The target was Immunity protein 26 from Hyphomicrobiales.

Target sequence: MKRSYPDSSVFLVPLKDGGFARGVVARTAPTGKLLLGYFFGPRLASQTDVDLSGLEPNDAVLSLRFGDLGLFKGLWRVVGKLPSWDPTKWPMPNAVRRDPLGKTKPILIRYDDNDPSKILSEEVLENDNDLPADGLAGYAFVEAKLSKLLA

Starting minibinder sequence: MKTKEEVIEEVFKLLIGLMYYLYENGINDEKLIDKLLREVAKEIIKIIKKNGYKKEEVLSALIEKMLDEFEKYFSNFDPDMEQKILYLDED

In silico complex, binder last:
Amino acid sequence: MKRSYPDSSVFLVPLKDGGFARGVVARTAPTGKLLLGYFFGPRLASQTDVDLSGLEPNDAVLSLRFGDLGLFKGLWRVVGKLPSWDPTKWPMPNAVRRDPLGKTKPILIRYDDNDPSKILSEEVLENDNDLPADGLAGYAFVEAKLSKLLA
Amino acid sequence: MKTKEEVIEEVFKLLIGLMYYLYENGINDEKLIDKLLREVAKEIIKIIKKNGYKKEEVLSALIEKMLDEFEKYFSNFDPDMEQKILYLDED
């Protein structure tokens, strides 16, 4: 089965209460099922004639690792590719694994620059920080998070 | 028959209970985690359907609640759990 969303693909994420956000596939794990995504405002009213230019990583409202199920099932429609693609401009974000029971210190997780499924290092932090939680997002989570960010 | 809010709360408690169980017991065995996810997903589906709600609607509400209460600990609703809630009863 061929997955049709290679790195640089631009796709639309449906938002709650209507509209869409643009997303970019920045990395793909060897299995093709785990991706690095960058997601952008503003909320778009339409799925047609979507502007693919001017998406820069520093303007993203959200970047995270996500499972490809939304793309694979066609719930997130691919609308094209970035006009130019340089993966070095789109870094892997750092994340923190936190114990919800508070029994262990937070752990900084860094991923391989080219493989979003490969942990490069884990570092125990003496103190917590403001980095996002480590994990792998499902499509419903991404839709909900973007809907809040672009409300 | 329970209200939508009562169903969301009951299902949320099951999901959070599983999360705490895994962390408290240091469970990292992929086969055991998958088994536990399947069992919790079956119960979640049962509760949703018994009360006449759609799995997709309740899943969406669960994720909103997770974002509001646990975002820094659990930024991600596990894609495997999403898939199980949505599709497990089709096997």

Every structure and outcome described here came from computation, and no affinity was measured.

## Mutant 1: E24Y+N28K

E24Y+N28K was predicted to make the binder more potent than the starting design. In the binder's first helix, Glu24 had only rested against target Leu101. Tyr24 lay against both Asp99 and Leu101, hydrogen bonding to Asp99 and to the Leu101 backbone, although binder Tyr23 lost contact with target Pro100. Binder loop position 28 made no lasting contact as either Asn or Lys. The tyrosine was the likelier contributor, but the swaps were not separated. Both were kept in the template, the best design so far.

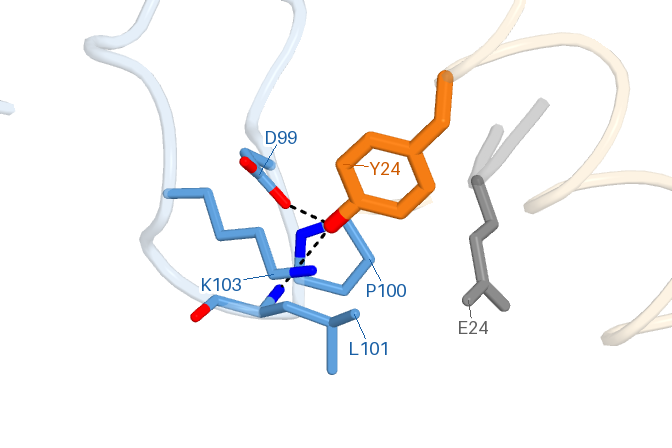
E24Y beside target Asp99, Pro100 and Leu101, with the old side chain gray, the new one orange and target residues blue. These views use one predicted model apiece and draw its polar contacts as dashes; some don't hold up in repeat predictions, and the text doesn't count them.

## Mutant 2: Y24V+I63P

Versus the template, Y24V+I63P was predicted to bind far worse, and no reliable complex emerged. Valine lacked the ring and hydroxyl of binder Tyr24. Ile63, in the binder's third helix, had rested on target Ala140 and Phe141, and proline, having no backbone NH, may have disrupted that helix. Either swap could have been responsible, and neither was kept.

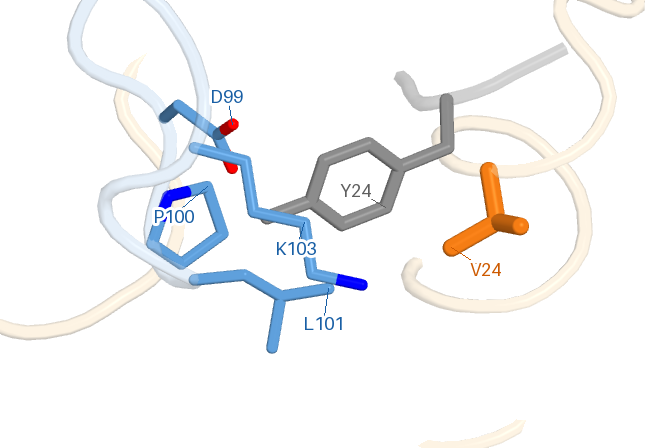
Y24V with target Asp99, Pro100, Leu101 and Lys103.

## Mutant 3: L86F

After L86F, the binder showed a large loss in predicted affinity and could not be placed on the target with confidence. Leu86, in the binder's fourth helix, had only grazed target Tyr139, so lost contacts hardly explained the result. The rigid, bulkier ring may have lacked room. The template kept leucine.

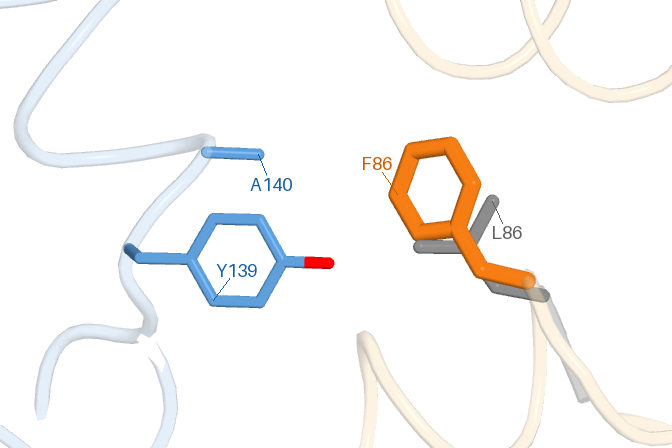
L86F with target Tyr139 and Ala140.

## Mutant 4: E82D

The predicted effect of E82D on binding was strongly unfavorable, leaving no dependable binding mode. Glu82, in the binder's fourth helix, had lain against target Gly138 and Ala140 and hydrogen bonded to the backbone of Tyr139, Ala140 and Phe141. Successive backbone NH groups can cradle a carboxylate. Aspartate carried the same charge but, one methylene shorter, probably could not reach them properly. Glu82 stayed.

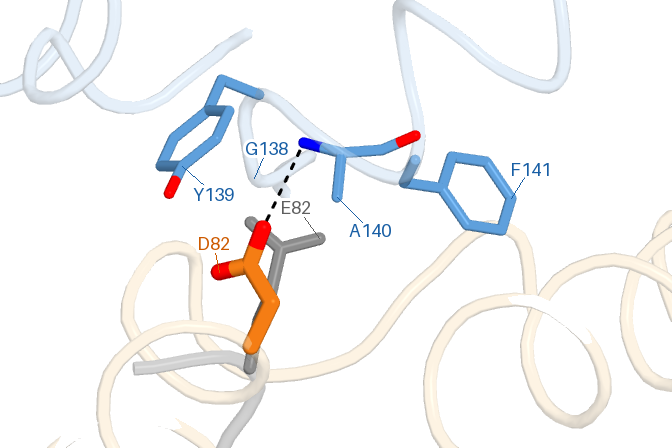
E82D with target Gly138, Tyr139, Ala140 and Phe141.

## Mutant 5: Y24G+K72N

Predicted binding deteriorated sharply after Y24G+K72N, and the binder's placement became uncertain. Glycine removed the side chain at binder position 24 and could have loosened the helix. Lys72, in the binder's third helix, had formed a salt bridge with target Asp128 and, despite their like charges, had lain along Arg98, sharing a backbone hydrogen bond. Short, neutral asparagine could not replace that salt bridge. The two effects could not be separated, and both swaps were dropped.

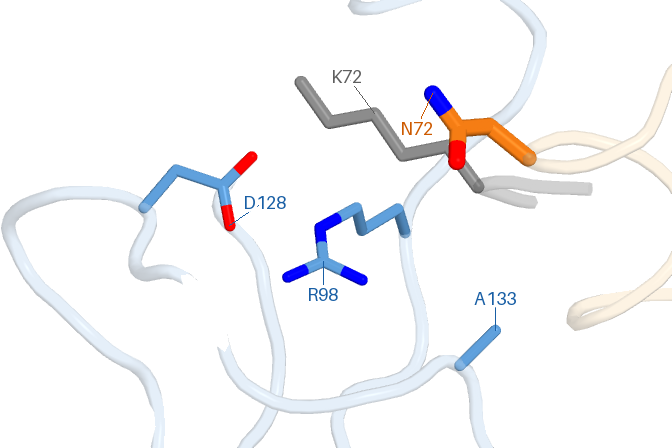
K72N with target Arg98, Asp128 and Ala133.

## Mutant 6: N76S

N76S left the binder about as potent as the template in the prediction. Binder loop residue Asn76 had touched target Gly135, Leu136 and Ala137. Ser76 touched Phe141 instead, and binder Gln83 gained a hydrogen bond to target Tyr139. The position seemed to accept either small polar residue, and the template retained Asn76.

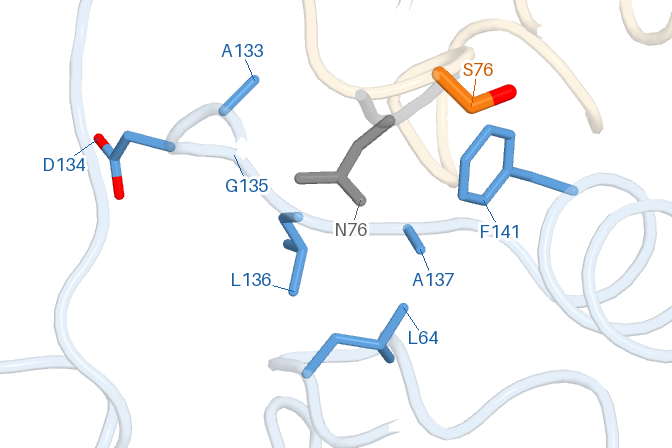
N76S with target Gly135, Leu136, Ala137 and Phe141.

## Mutant 7: Y24R+L67P

Compared with the template, Y24R+L67P was expected to bind much more weakly, and it gave no credible complex. Arginine replaced the binder's Tyr24 ring with a flexible, charged chain. Leu67, in the binder's third helix, had nestled among target Phe141, Ala144, Lys145 and Lys148. Proline probably fitted there poorly and strained the helix, though its share of the loss was unknown. Neither swap was adopted.

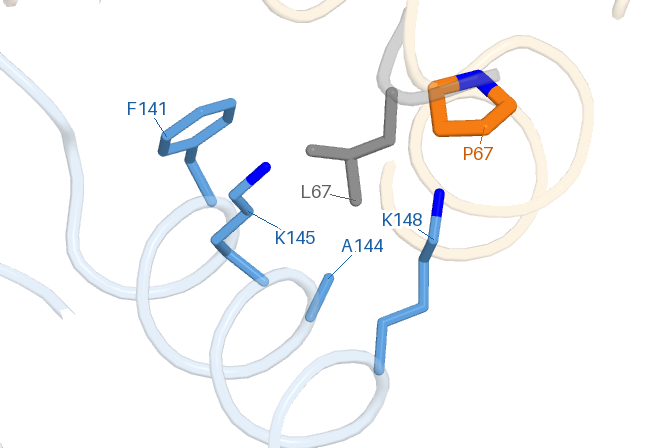
L67P with target Phe141, Ala144, Lys145 and Lys148.

## Mutant 8: L67F

With L67F alone, predicted affinity fell far below the template's, and no trustworthy arrangement was found. Phenylalanine preserved the hydrophobic character of binder Leu67, so hydrophobicity was evidently not enough. The helical target surface around Phe141 and Ala144 probably suited a branched leucine better than a broad, flat ring. Leu67 remained.

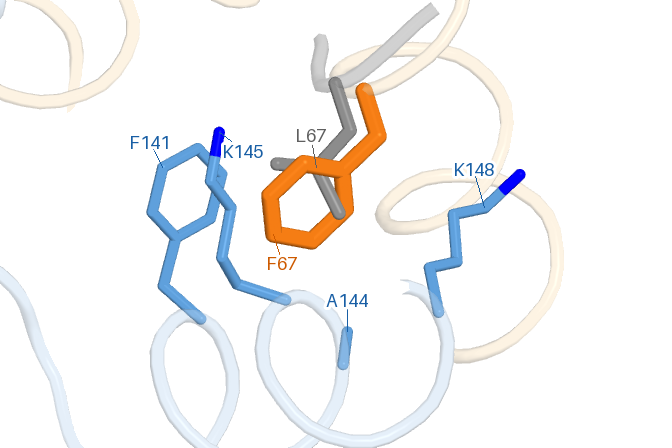
L67F with target Phe141, Ala144, Lys145 and Lys148.

## Mutant 9: E64R

E64R was predicted to be highly unfavorable for binding, and the complex could not be modelled reliably. Glu64, in the binder's third helix, had made only glancing contact with target Lys16, Ala144 and Lys148. Because charges act at a distance, reversing this one near the lysines plausibly turned attraction into repulsion. The swap was discarded.

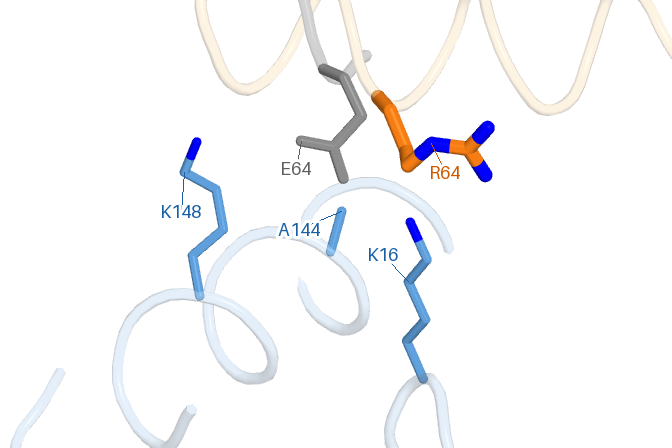
E64R, laid onto the earlier design's pose, with target Lys16, Ala144 and Lys148.

## Mutant 10: Y20I

Modelled binding improved after Y20I. In the binder's first helix, Tyr20 had touched only target Pro100, whereas Ile20 met both Pro100 and Leu101. Binder Tyr23 also gained contact with target Arg98 and Pro100, and binder Gln83 hydrogen bonded to target Lys73. The compact aliphatic side chain may have let the helix settle more closely on this nonpolar stretch of loop. The mutant became the template.

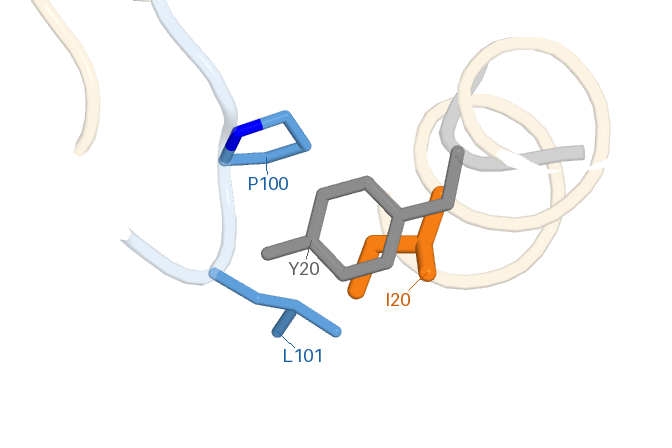
Y20I with target Pro100 and Leu101.

## Mutant 11: Y24L+F74M

Y24L+F74M was predicted to make the binder less potent than the template. Binder Leu24 still touched target Leu101 but lost tyrosine's packing and hydrogen bond with Asp99. In the binder's loop, Phe74 had brushed target Ala133 and Phe141, and Met74 brushed only Ala133. Binder Ile20 and Tyr23 lost target Pro100 and Arg98, respectively, although binder Met19 reached Pro100. A looser hold on this target loop was a plausible cause, but F74M could have contributed. Both swaps were set aside.

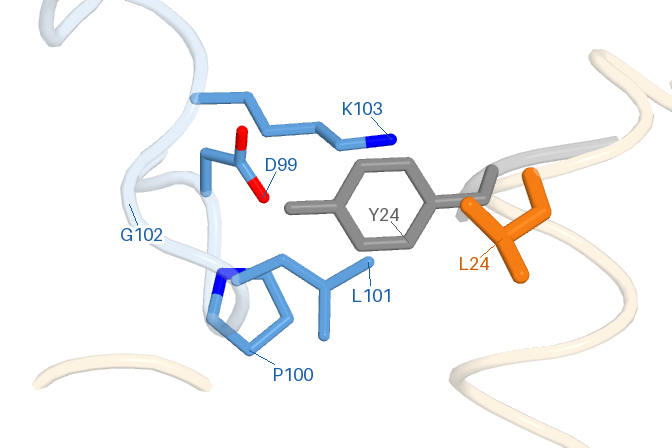
Y24L with target Asp99, Pro100 and Leu101.

## Mutant 12: Y23H+Y24N

Against the template, Y23H+Y24N was computed to bind worse. Tyr23, in the binder's first helix, had spanned target Arg98, Asp99 and Pro100, while His23 reached only Asp99. Binder Asn24 scarcely met Asp99 or Leu101 and lost the hydrogen bond. Together, the smaller polar residues probably covered too little of the loop, and the template kept both tyrosines.

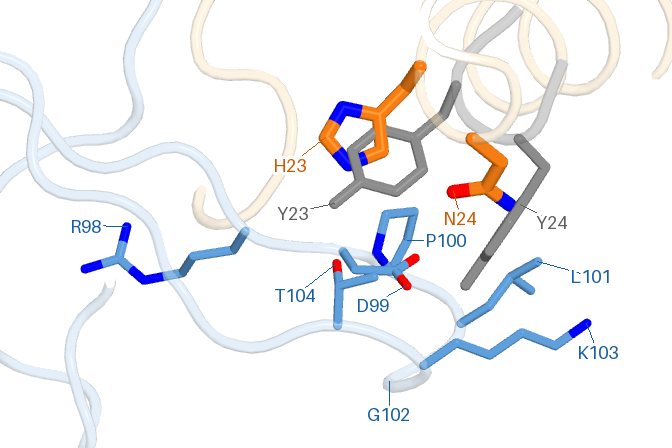
Y23H+Y24N with target Arg98, Asp99, Pro100 and Leu101.

## Mutant 13: E82Q

After E82Q, the binder showed a loss in predicted affinity. Binder Gln82 touched target Tyr139 and Ala140 and kept the backbone hydrogen bond to Ala140, but lost those to Tyr139 and Phe141. Binder Pro79 also lost contact with target Ala137. Glutamine had the reach of glutamate, but its neutral amide replaced an accepting oxygen with a donor. Taken with E82D, this suggested that the site needed both the length and the carboxylate. Glu82 was retained.

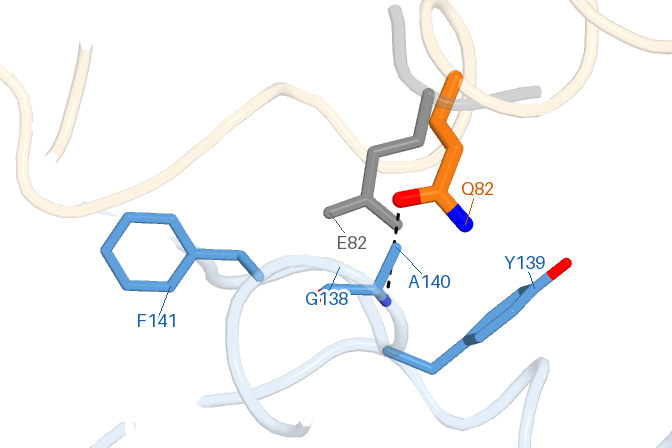
E82Q with target Gly138, Tyr139, Ala140 and Phe141.

## Mutant 14: Q83V

The computed effect of Q83V on binding was unfavorable. Gln83, in the binder's fourth helix, had rested on target Leu69 and hydrogen bonded to Lys73 and Tyr139. Valine, short and nonpolar, made no such bonds and only skimmed Leu69. The position appeared to favor a longer side chain with a polar tip, and Gln83 stayed.

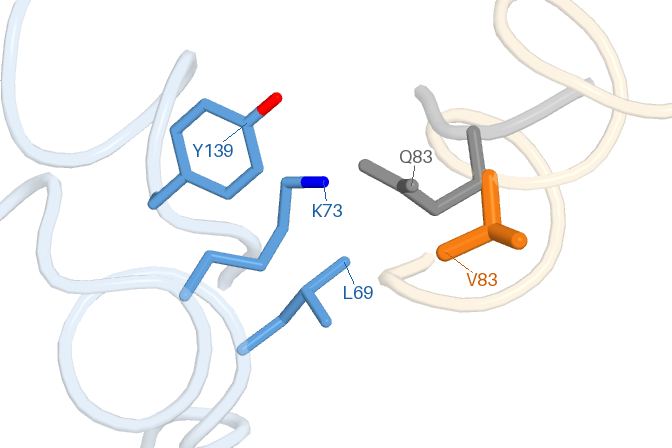
Q83V with target Leu69, Lys73 and Tyr139.

## Mutant 15: Y24F

Predicted binding deteriorated after Y24F, which removed only a hydroxyl. Binder Phe24 lay against target Asp99, Pro100 and Leu101 but could not hydrogen bond to Asp99. Elsewhere, binder Tyr23 lost target Arg98, and binder Asn76 gained a hydrogen bond to the target Gly135 backbone. Since the ring still packed well, the hydroxyl itself appeared to matter, consistent with the earlier swaps at this position. The template kept Tyr24.

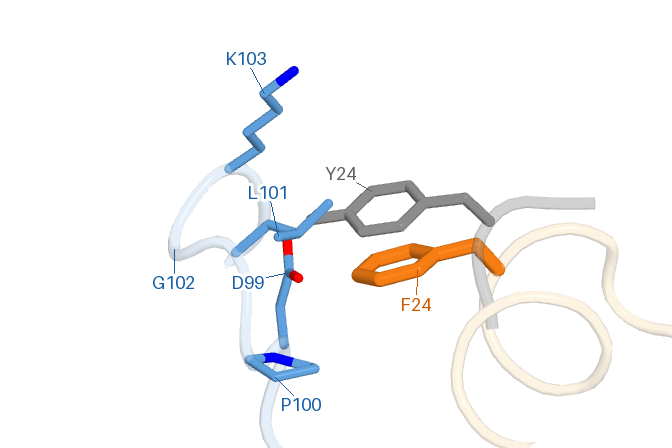
Y24F with target Asp99, Pro100 and Leu101.

## Mutant 16: D78G

D78G was predicted to make the binder more potent than the template. This binder loop position only skirted target Leu136 and Gly138, before and after. Neighboring Pro79 gained contact with target Gly67, while binder Gln83 lost its hydrogen bond to target Lys73, which was thus apparently dispensable. The contacts explained little, though glycine may have eased the turn into the fourth helix. The swap was carried forward.

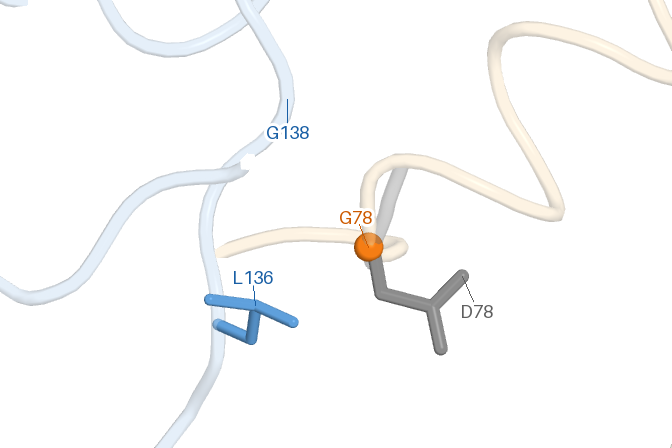
D78G with target Leu136 and Gly138.

## Mutant 17: P79H

Versus the template, P79H was predicted to bind better. Early in the binder's fourth helix, Pro79 had touched target Gly67, Leu136, Ala137 and Gly138. His79 kept Gly67 and Leu136, gave up the others, reached Leu69 and formed a main-chain hydrogen bond with Leu136. Binder Tyr87 also gained contact with target Leu69. Replacing proline freed a backbone NH, which may have mattered as much as the new ring. The swap was kept.

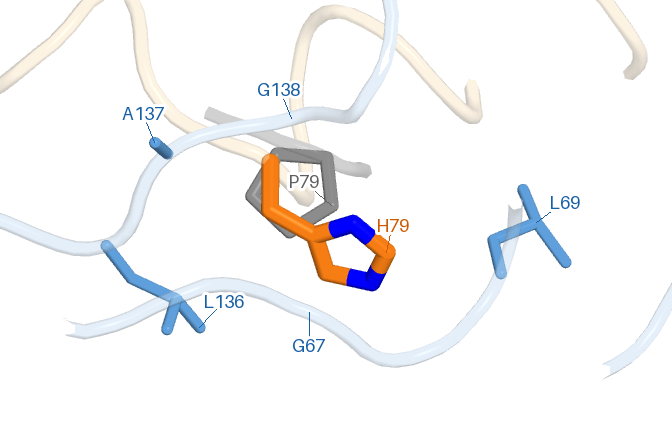
P79H with target Gly67, Leu69, Leu136, Ala137 and Gly138.

## The resulting design and the target's preferences

The best design carried Y20I+E24Y+N28K+D78G+P79H. It was predicted to bind far better than the starting design, through a confidently modelled interface.

Final sequence: MKTKEEVIEEVFKLLIGLMIYLYYNGIKDEKLIDKLLREVAKEIIKIIKKNGYKKEEVLSALIEKMLDEFEKYFSNFGHDMEQKILYLDED

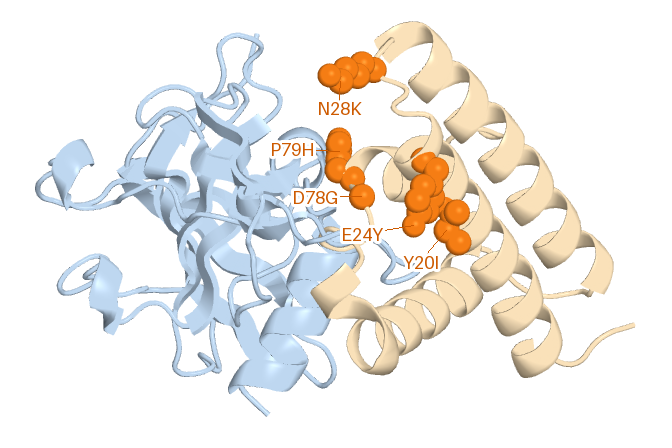
The whole final complex, with the target pale blue, the binder pale orange and side chains that differ from the start as orange spheres.

At the target loop from Arg98 to Leu101, the predictions favored compact, nonpolar Ile20 beside Tyr23 and Tyr24 on the binder, with the Tyr24 hydroxyl bonded to target Asp99. Along the target helix from Phe141 to Lys148, they favored aliphatic binder residues Ile63 and Leu67 bordered by acids. In the final model, binder Glu64, Asp68 and Glu71 formed salt bridges with target lysines, and binder Lys72 paired with target Asp128. Positions 23, 63 and 72 were changed only alongside other swaps, and 68 and 71 not at all, so their preferences were less certain.

The target backbone from Tyr139 to Phe141 called for binder Glu82, with both its length and its charge. Nearby, the predictions favored binder Gly78, His79 with its free backbone NH, and the long, polar Gln83, while position 76 accepted Asn or Ser. They argued against phenylalanine at binder positions 67 and 86, a positive charge at 64, loss of the hydroxyl at 24 and, more tentatively, proline within the third helix.